# Reading a nanobody interface with a Thermoprotei transcription elongation factor

The starting design is a 126-residue nanobody modelled against a transcription elongation factor from Thermoprotei, possibly a single domain of it.

Target sequence: MGSSSIRGARLGRRKKRRKVVKVVRRLPKIFQCPACGMVALTVSMDEVETETGPSKVAYIICNNPSCCLRAELYGLPMIFEPVDAYSKFVDLYNAGEVGVRFECASEGEERREGE

Starting nanobody: QVQLVESGGGLVQAGGSLRLSCAASGRTSSILLMGWFRQAQGKEREFVATIAWIDGRTYYTNSVKGRFTISRDDATNTVYLQMNSLKPEDTAIYYCAAAAKGIITNIESESRYNYWGQGTQVTVSS

Modelled complex:
């Protein structure tokens, strides 16, 4: 009885597993890449704790295998969401003020060197 | 408010190795990136490598990929640059730098780094 009780939840610590709840927190939105034009750019954000308080970093990746843009923005305000980071990235990209790299790992015939 | 002290420079034969160290002190809790730039005689200072303090990701300029490795020791607020397969064109003054303010939009741009060490000479002879 008691075990079946809800405290049985200890078993509890249940966690919802599958159902999706995987805390797909983020519902990441896919954005148009300013370099290649394809709707293939994802923005992942992470909140990291520093000794002066929390900060956000945005990792920007174009998933178009012919583009593979990569960039990062460190030191973002905590109120930033992925769409805010994307907007800022595009403004910086158009102004030539963000460092970007193009790092493709795959190629049909596996030629690795792309550059 | 953050002080950076490099060490480990010196003279080495081509093909040899050196390990640079940079110890940070002061208000180090604000550091987001810490890394290395170098300046050869008569040239502009250029990016070599940096490590993101809060997530450990590393970034390198192309000419040193595969030869140099940057690493950190959180306990001592120290960053290391292991330089292998050294070439004469690696001869330069190596500066430790830290980015601690603002939004860092280009990790290779020296203008985003707020604190600098005094530099340590690395000379690679043939």
């Amino acid at each position: 009885m008691g075990s079946s009780s809800i405290r049985g939840a200890r078993l509890g610590r249940r966690k919802k597993r599958r159902k999706v709840v995987k805390v797909v927190r983020r519902l990441p939105k896919i954005f148009q890449c300013p370099a290649c034009g394809m709707v293939a750019l994802t923005v992942s954000m992470d909140e990291v704790e520093t000794e002066t308080g929390p900060s956000k970093v945005a990792y920007i990746i174009c998933n178009n295998p012919s583009c593979c843009l990569r960039a990062e923005l460190y030191g973002l305000p905590m109120i930033f969401e992925p769409v805010d980071a994307y907007s800022k990235f595009v403004d910086l990209y158009n102004a030539g003020e963000v460092g970007v790299r193009f790092e493709c790992a795959s190629e049909g015939e596996e030629r690795r060197e792309g550059e | 408010q953050v002080q950076l002290v490099e060490s480990g420079g010196g003279l080495v034969q081509a093909g040899g190795s050196l390990r640079l160290s940079c110890a940070a002190s002061g208000r180090t809790s604000s550091i987001l990136l810490m890394g290395w730039f170098r300046q050869a005689q008569g040239k502009e200072r250029e990016f070599v490598a940096t490590i993101a303090w809060i997530d450990g990701r590393t970034y390198y300029t192309n000419s040193v990929k595969g030869r140099f490795t940057i690493s950190r020791d959180d306990a001592t607020n120290t960053v290391y640059l292991q330089m292998n397969s050294l070439k004469p064109e690696d001869t330069a003054i190596y500066y430790c730098a830290a980015a601690a303010k603002g939004i860092i939009t280009n990790i290779e741009s020296e203008s985003r780094y707020n604190y600098w060490g005094q530099g340590t000479q690395v000379t690679v002879s043939s």

Numbering runs sequentially along each chain, with no antibody scheme. The nanobody's CDR3 pairs backbones with target Tyr74 and Gly99, CDR2 lies over target Val48, Tyr59 and Glu72, and CDR1 reaches target Glu51. Tyr74, on a target strand, meets all three loops. All structures and binding effects here are computed and would need experimental confirmation.

Each mutant carries substitutions in the nanobody and is compared with the best design so far.

## Mutant 1

Q: Asp55 hydrogen-bonds to target Tyr59, the nanobody's own Tyr59 to target Tyr74, and Thr105 sits against target Leu73 and Leu92. What does Asp55→Thr + Tyr59→Asp + Thr105→His do?

A: The modelled interface deteriorates sharply, and no reliable pose emerges. Histidine may crowd the leucines, but any of the three could be responsible.

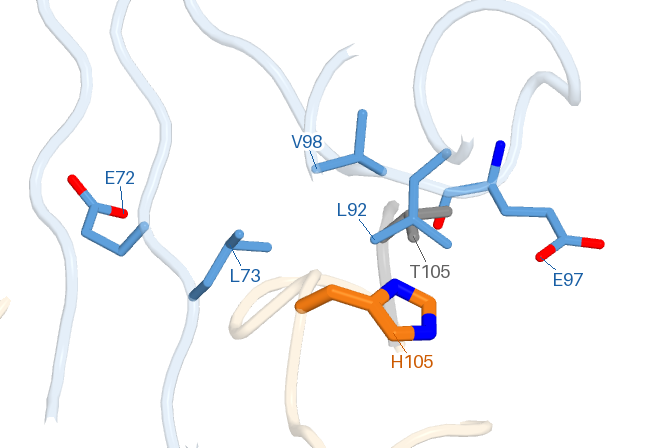
Thr105→His near target Leu73 and Leu92, with the old side chain gray, the new one orange and target residues blue. These views use one predicted model apiece and draw its polar contacts as dashes; only those that persist from model to model count as bonds in the text.

## Mutant 2

Q: Ser29 touches target Glu51, Leu33 rests on target Tyr74, and Gly102 grazes that tyrosine and Gly75. How does Ser29→Arg + Leu33→Phe + Gly102→Tyr fare?

A: It comes out far behind in the prediction, without a dependable placement. All three residues grow, so crowding is plausible.

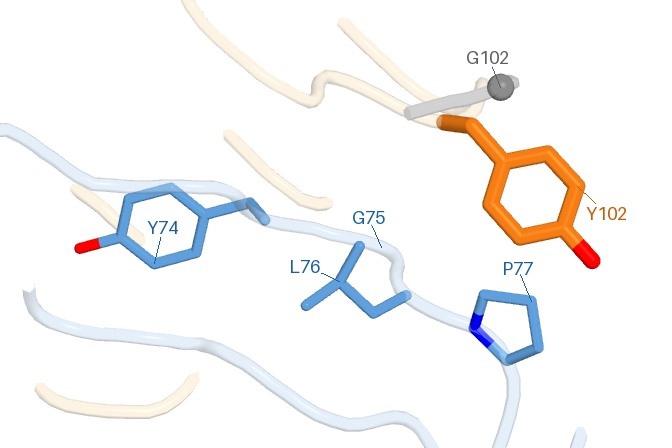
Gly102→Tyr, overlaid on the earlier pose, near target Tyr74 and Gly75.

## Mutant 3

Q: Ile54 contacts target Val48, while Ile104 meets target Tyr74 through both packing and a backbone hydrogen bond. What follows from Ile54→Tyr + Ile104→Val?

A: A large predicted loss, with the docking left uncertain. Tyrosine may be too bulky, or valine too short.

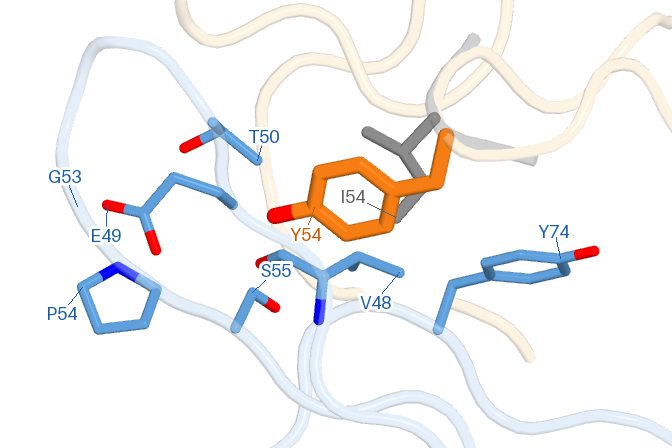
Ile54→Tyr, overlaid on the earlier pose, near target Val48 and Thr50.

## Mutant 4

Q: Asp55 in CDR2 hydrogen-bonds to target Tyr59. What is the effect of Asp55→Glu?

A: The modelled interface improves greatly, and this becomes the best design so far. Glu55 hydrogen-bonds to both target Tyr59 and Tyr74. Its extra methylene probably lets the carboxylate reach both hydroxyls in this pose.

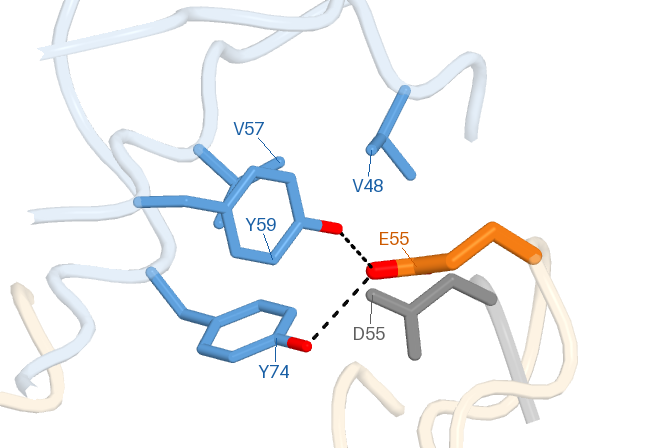
Asp55→Glu beside target Tyr59 and Tyr74.

## Mutant 5

Q: Ile54 lies against target Val48, nanobody Tyr59 contacts target Glu72 and Tyr74, and Lys101 has no consistent partner. How does Ile54→Lys + Tyr59→Val + Lys101→Glu compare?

A: The predicted effect is strongly negative, and no pose can be trusted. A charge beside the nonpolar valine may be costly, though no substitution is isolated.

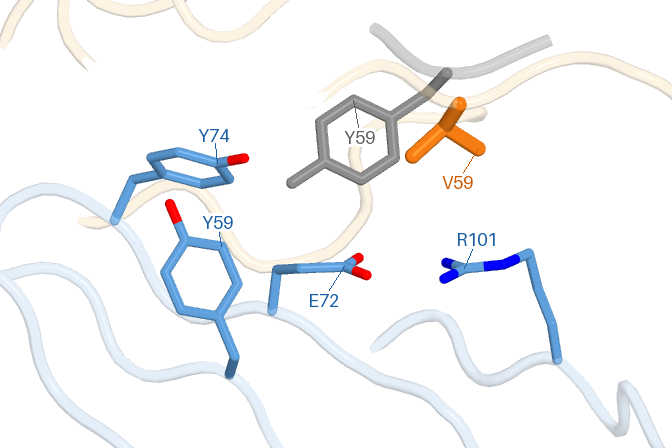
Tyr59→Val near target Glu72, Tyr74 and Arg101.

## Mutant 6

Q: Arg57 in CDR2 leans on target Tyr59. What happens with Arg57→Ser?

A: This single substitution brings a large predicted loss and an unsettled pose. Serine is probably too small to cover the target surface here.

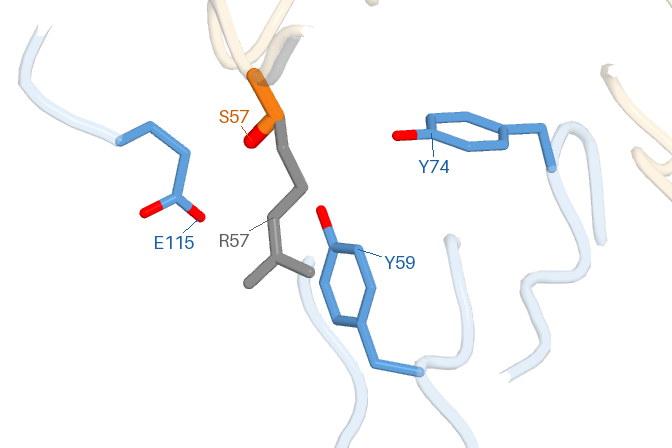
Arg57→Ser, overlaid on the earlier pose, near target Tyr59 and Tyr74.

## Mutant 7

Q: Ile54 touches target Val48, Glu55 bridges target Tyr59 and Tyr74, and Lys101 lacks a regular contact. What does Ile54→Lys + Glu55→Asn + Lys101→Glu give?

A: The mutant falls far behind in the prediction. Lys54 still meets Val48, Asn55 bonds only to Tyr59, and Glu101 brushes target Thr52. The lost bond may matter, as may the charges at 54 and 101, shared with mutant 5.

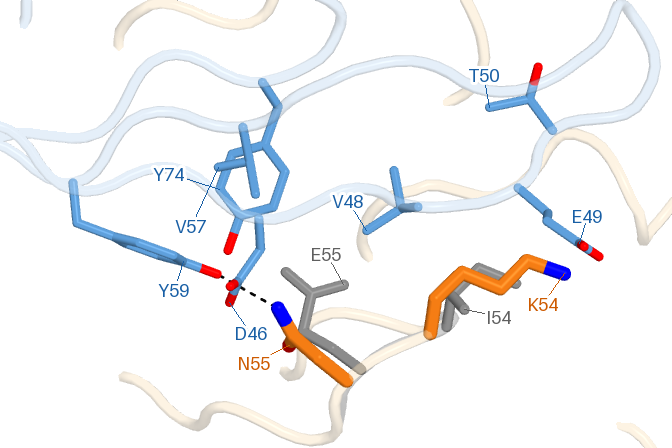
Glu55→Asn and Ile54→Lys near target Val48, Tyr59 and Tyr74.

## Mutant 8

Q: Thr58 has no lasting target contact, while Ile104 lies along target Tyr74. How does Thr58→Glu + Ile104→Asn turn out?

A: The modelled interface deteriorates badly, leaving no credible pose. Polar asparagine may cover the ring poorly, although Glu58 could also contribute.

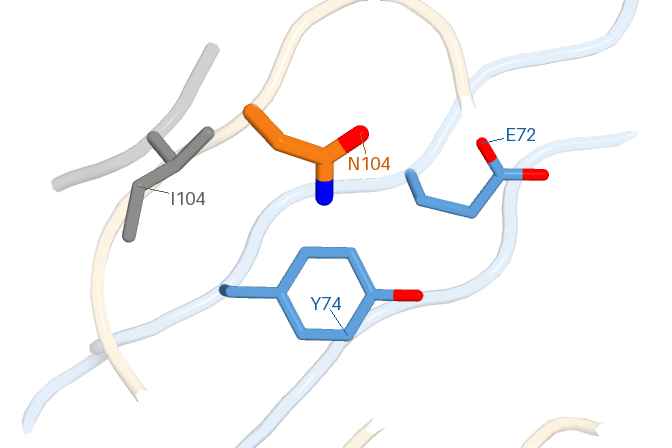
Ile104→Asn near target Glu72 and Tyr74.

## Mutant 9

Q: Nanobody Tyr59 touches target Glu72 and hydrogen-bonds to target Tyr74, and Arg112 skims target Glu97. What comes of Tyr59→Val + Arg112→Phe?

A: A predicted gain, and both substitutions are carried forward. Val59 meets target Arg101, while Phe112 finds no steady partner. The nanobody shifts: Ser30 gains target Thr50 and Glu51, and Leu32 gains target Val48, while Ser29, Ala52 and Ile54 lose packing.

The new seating may explain the gain, but neither substitution can be credited alone. Val59 was also in mutant 5, so its companions evidently matter.

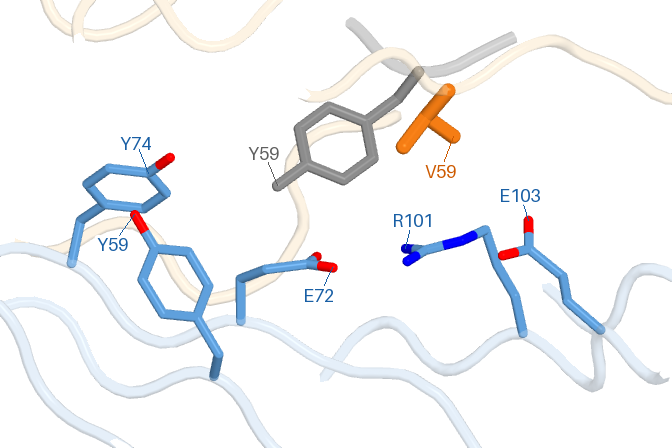
Tyr59→Val near target Glu72, Tyr74 and Arg101.

## Mutant 10

Q: Ile54 now only grazes target Val48, and Glu55 hydrogen-bonds to target Tyr59. Arg57 forms a salt bridge with target Glu72 but sits near target Arg70 and Arg101. What does Ile54→Leu + Glu55→Asn + Arg57→Leu do?

A: The predicted effect is positive, making this the best design so far. Leu54 packs against target Asp46 and Val48, Asn55 against Tyr59, and Leu57 against Glu72. Fuller packing and relief from charge repulsion may together outweigh the lost polar bonds. Glu55 had already given up its Tyr74 bond, so replacing it perhaps costs less than in mutant 7.

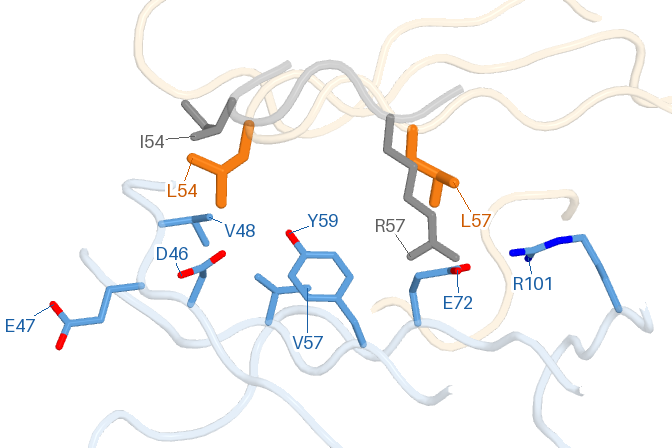
Arg57→Leu and Ile54→Leu near target Asp46, Val48, Glu72 and Arg101.

## Mutant 11

Q: Leu54 covers target Asp46 and Val48, and Leu57 touches target Glu72. Thr105 nestles among target Leu73, Leu92 and Val98 and hydrogen-bonds to the Glu97 backbone. How does Leu54→Ile + Leu57→Tyr + Thr105→Asn fare?

A: It comes out well behind in the prediction. Tyr57 gains a hydrogen bond to Glu72 and packing with target Tyr59, but Ile54 loses Asp46, and Asn105 loses Val98 and Glu97. The pose moves, parting Arg27 and Lys101 from target Glu51 and Asn55 from Tyr59. These losses apparently outweigh the additions.

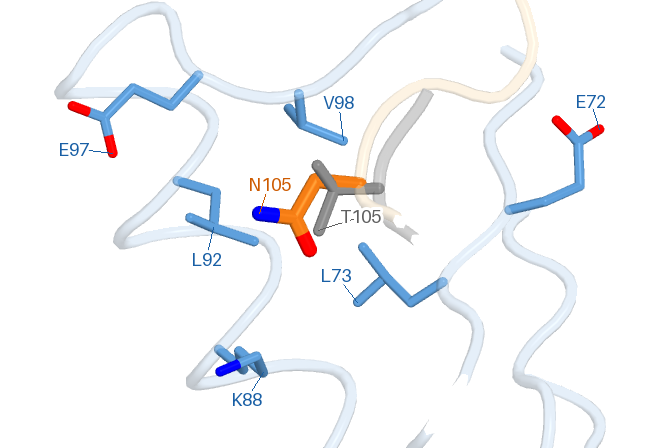
Thr105→Asn near target Leu73, Leu92, Glu97 and Val98.

## Mutant 12

Q: Val59 touches target Arg101, Ala100 pairs backbones with target Glu51, and Thr105 sits by target Leu73 and Leu92. What results from Val59→Trp + Ala100→Tyr + Thr105→Ala?

A: The predicted loss is large, and the placement is unreliable. The big rings may not fit, and alanine lacks threonine's hydrogen-bonding hydroxyl.

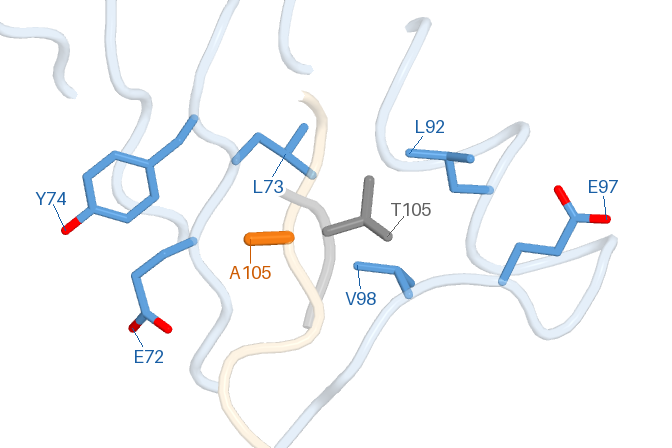
Thr105→Ala, overlaid on the earlier pose, near target Leu73, Leu92 and Glu97.

## Mutant 13

Q: Ile104 in CDR3 still runs alongside target Tyr74. What does Ile104→Met change?

A: The modelled interface deteriorates severely, with no convincing pose. Methionine is nonpolar but flexible and unbranched. Together with the valine and asparagine mutants, this suggests that isoleucine's particular length and branching suit the ring and the backbone pairing.

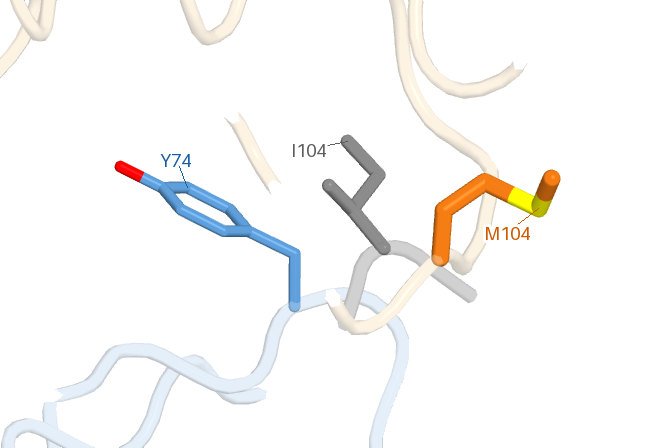
Ile104→Met, overlaid on the earlier pose, beside target Tyr74.

## Mutant 14

Q: Ser30 in CDR1 rests against target Thr50 and Glu51. What is the effect of Ser30→Asp?

A: The predicted effect is strongly negative. Asp30 places a negative charge near Glu51, Arg27 loses its packing there, and Leu32 leaves target Val48 and Thr50. Repulsion probably loosens CDR1's hold.

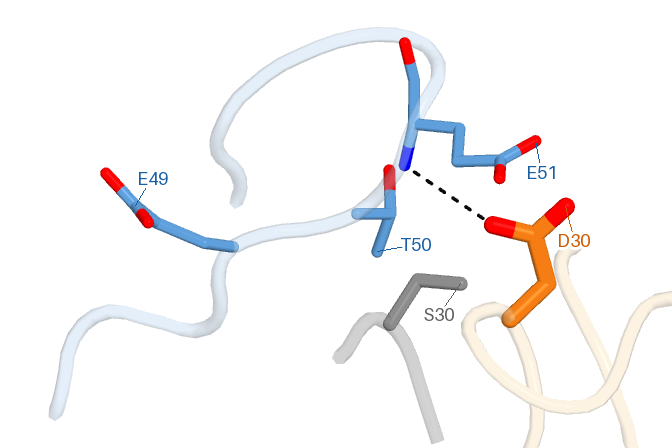
Ser30→Asp near target Glu49, Thr50 and Glu51.

## Mutant 15

Q: Asn106 in CDR3 lies against target Gly99. How does Asn106→Tyr compare?

A: It ends far behind in the prediction, and its position on the target is uncertain. A ring may not fit so close to the target backbone.

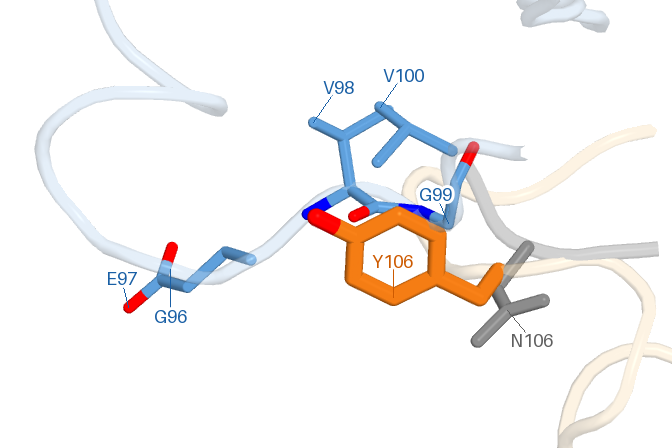
Asn106→Tyr, overlaid on the earlier pose, near target Val98 and Gly99.

## Mutant 16

Q: Leu33 contacts target Tyr74, and Thr105 combines packing on target leucines with a bond to the Glu97 backbone. What follows from Leu33→Val + Thr105→Ile?

A: A large predicted loss, with no trustworthy pose. Isoleucine keeps threonine's branching but lacks its hydroxyl, and valine may fall short of Tyr74. Either could matter.

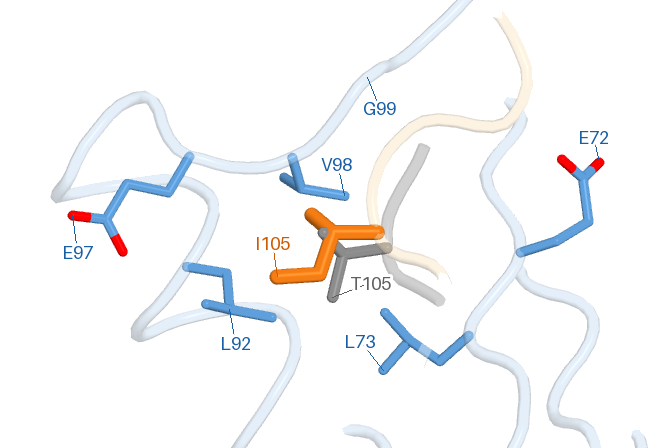
Thr105→Ile near target Leu73, Leu92, Glu97 and Val98.

## Mutant 17

Q: Ser30 meets target Thr50 and Glu51, Leu33 touches target Tyr74, and Tyr115 hydrogen-bonds to Glu51. What does Ser30→Arg + Leu33→Pro + Tyr115→Ser do?

A: The modelled interface deteriorates heavily, and the docking becomes doubtful. Arginine suits Glu51 in charge but may be too large, proline may distort the backbone, and serine probably cannot reach Glu51.

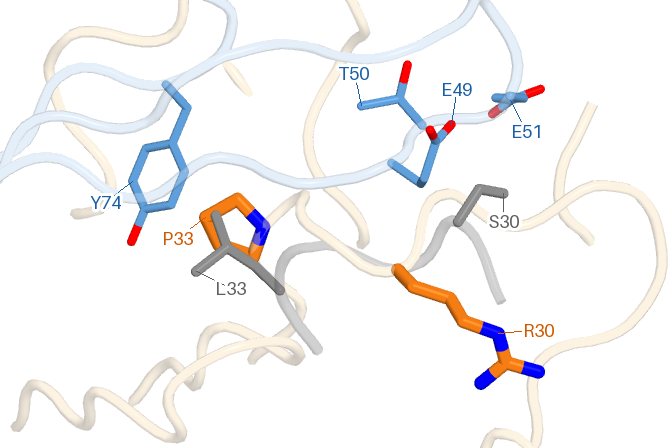
Ser30→Arg and Leu33→Pro near target Thr50, Glu51 and Tyr74.

## The final design

Mutant 10 is the best overall, far ahead of the start in the prediction and with a confidently modelled interface. It differs from the start by Ile54→Leu + Asp55→Asn + Arg57→Leu + Tyr59→Val + Arg112→Phe.

Final nanobody: QVQLVESGGGLVQAGGSLRLSCAASGRTSSILLMGWFRQAQGKEREFVATIAWLNGLTVYTNSVKGRFTISRDDATNTVYLQMNSLKPEDTAIYYCAAAAKGIITNIESESFYNYWGQGTQVTVSS

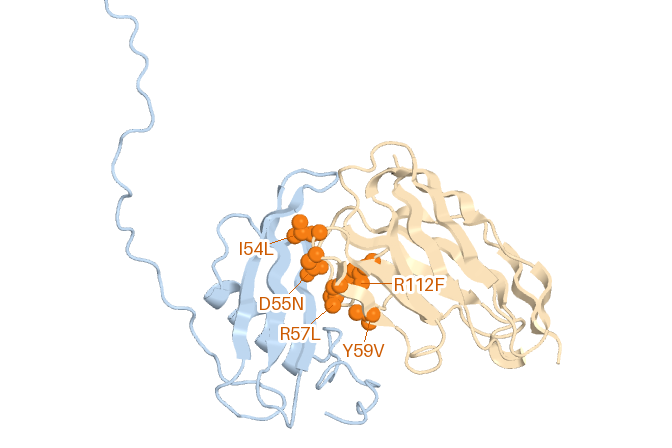
The final complex, with the target pale blue, the nanobody pale orange and side chains that differ from the start as orange spheres.

## What this target wants from a binder

The predictions favor nonpolar cover for target Tyr74, supplied by Leu32, Leu33, Ile104 and Ile107, with isoleucine specifically at 104. Beside it, Thr105 both packs against target Leu73, Leu92 and Val98 and bonds to the target backbone, although it was never replaced alone. A compact residue such as Asn106 suits target Gly99.

Around target Glu51, the predictions favor hydrogen-bond donors and positive charge, as in Arg27, Lys101 and Tyr115, with small residues at 30 and 100. In CDR2, the final pose uses leucines at 54 and 57, asparagine at 55 and valine at 59, chosen in groups and not individually. Glutamate at 55 was favored in the earlier pose, where it reached two target tyrosines.

The single substitutions argue against an acid at 30, serine at 57, methionine at 104 and a large ring at 106.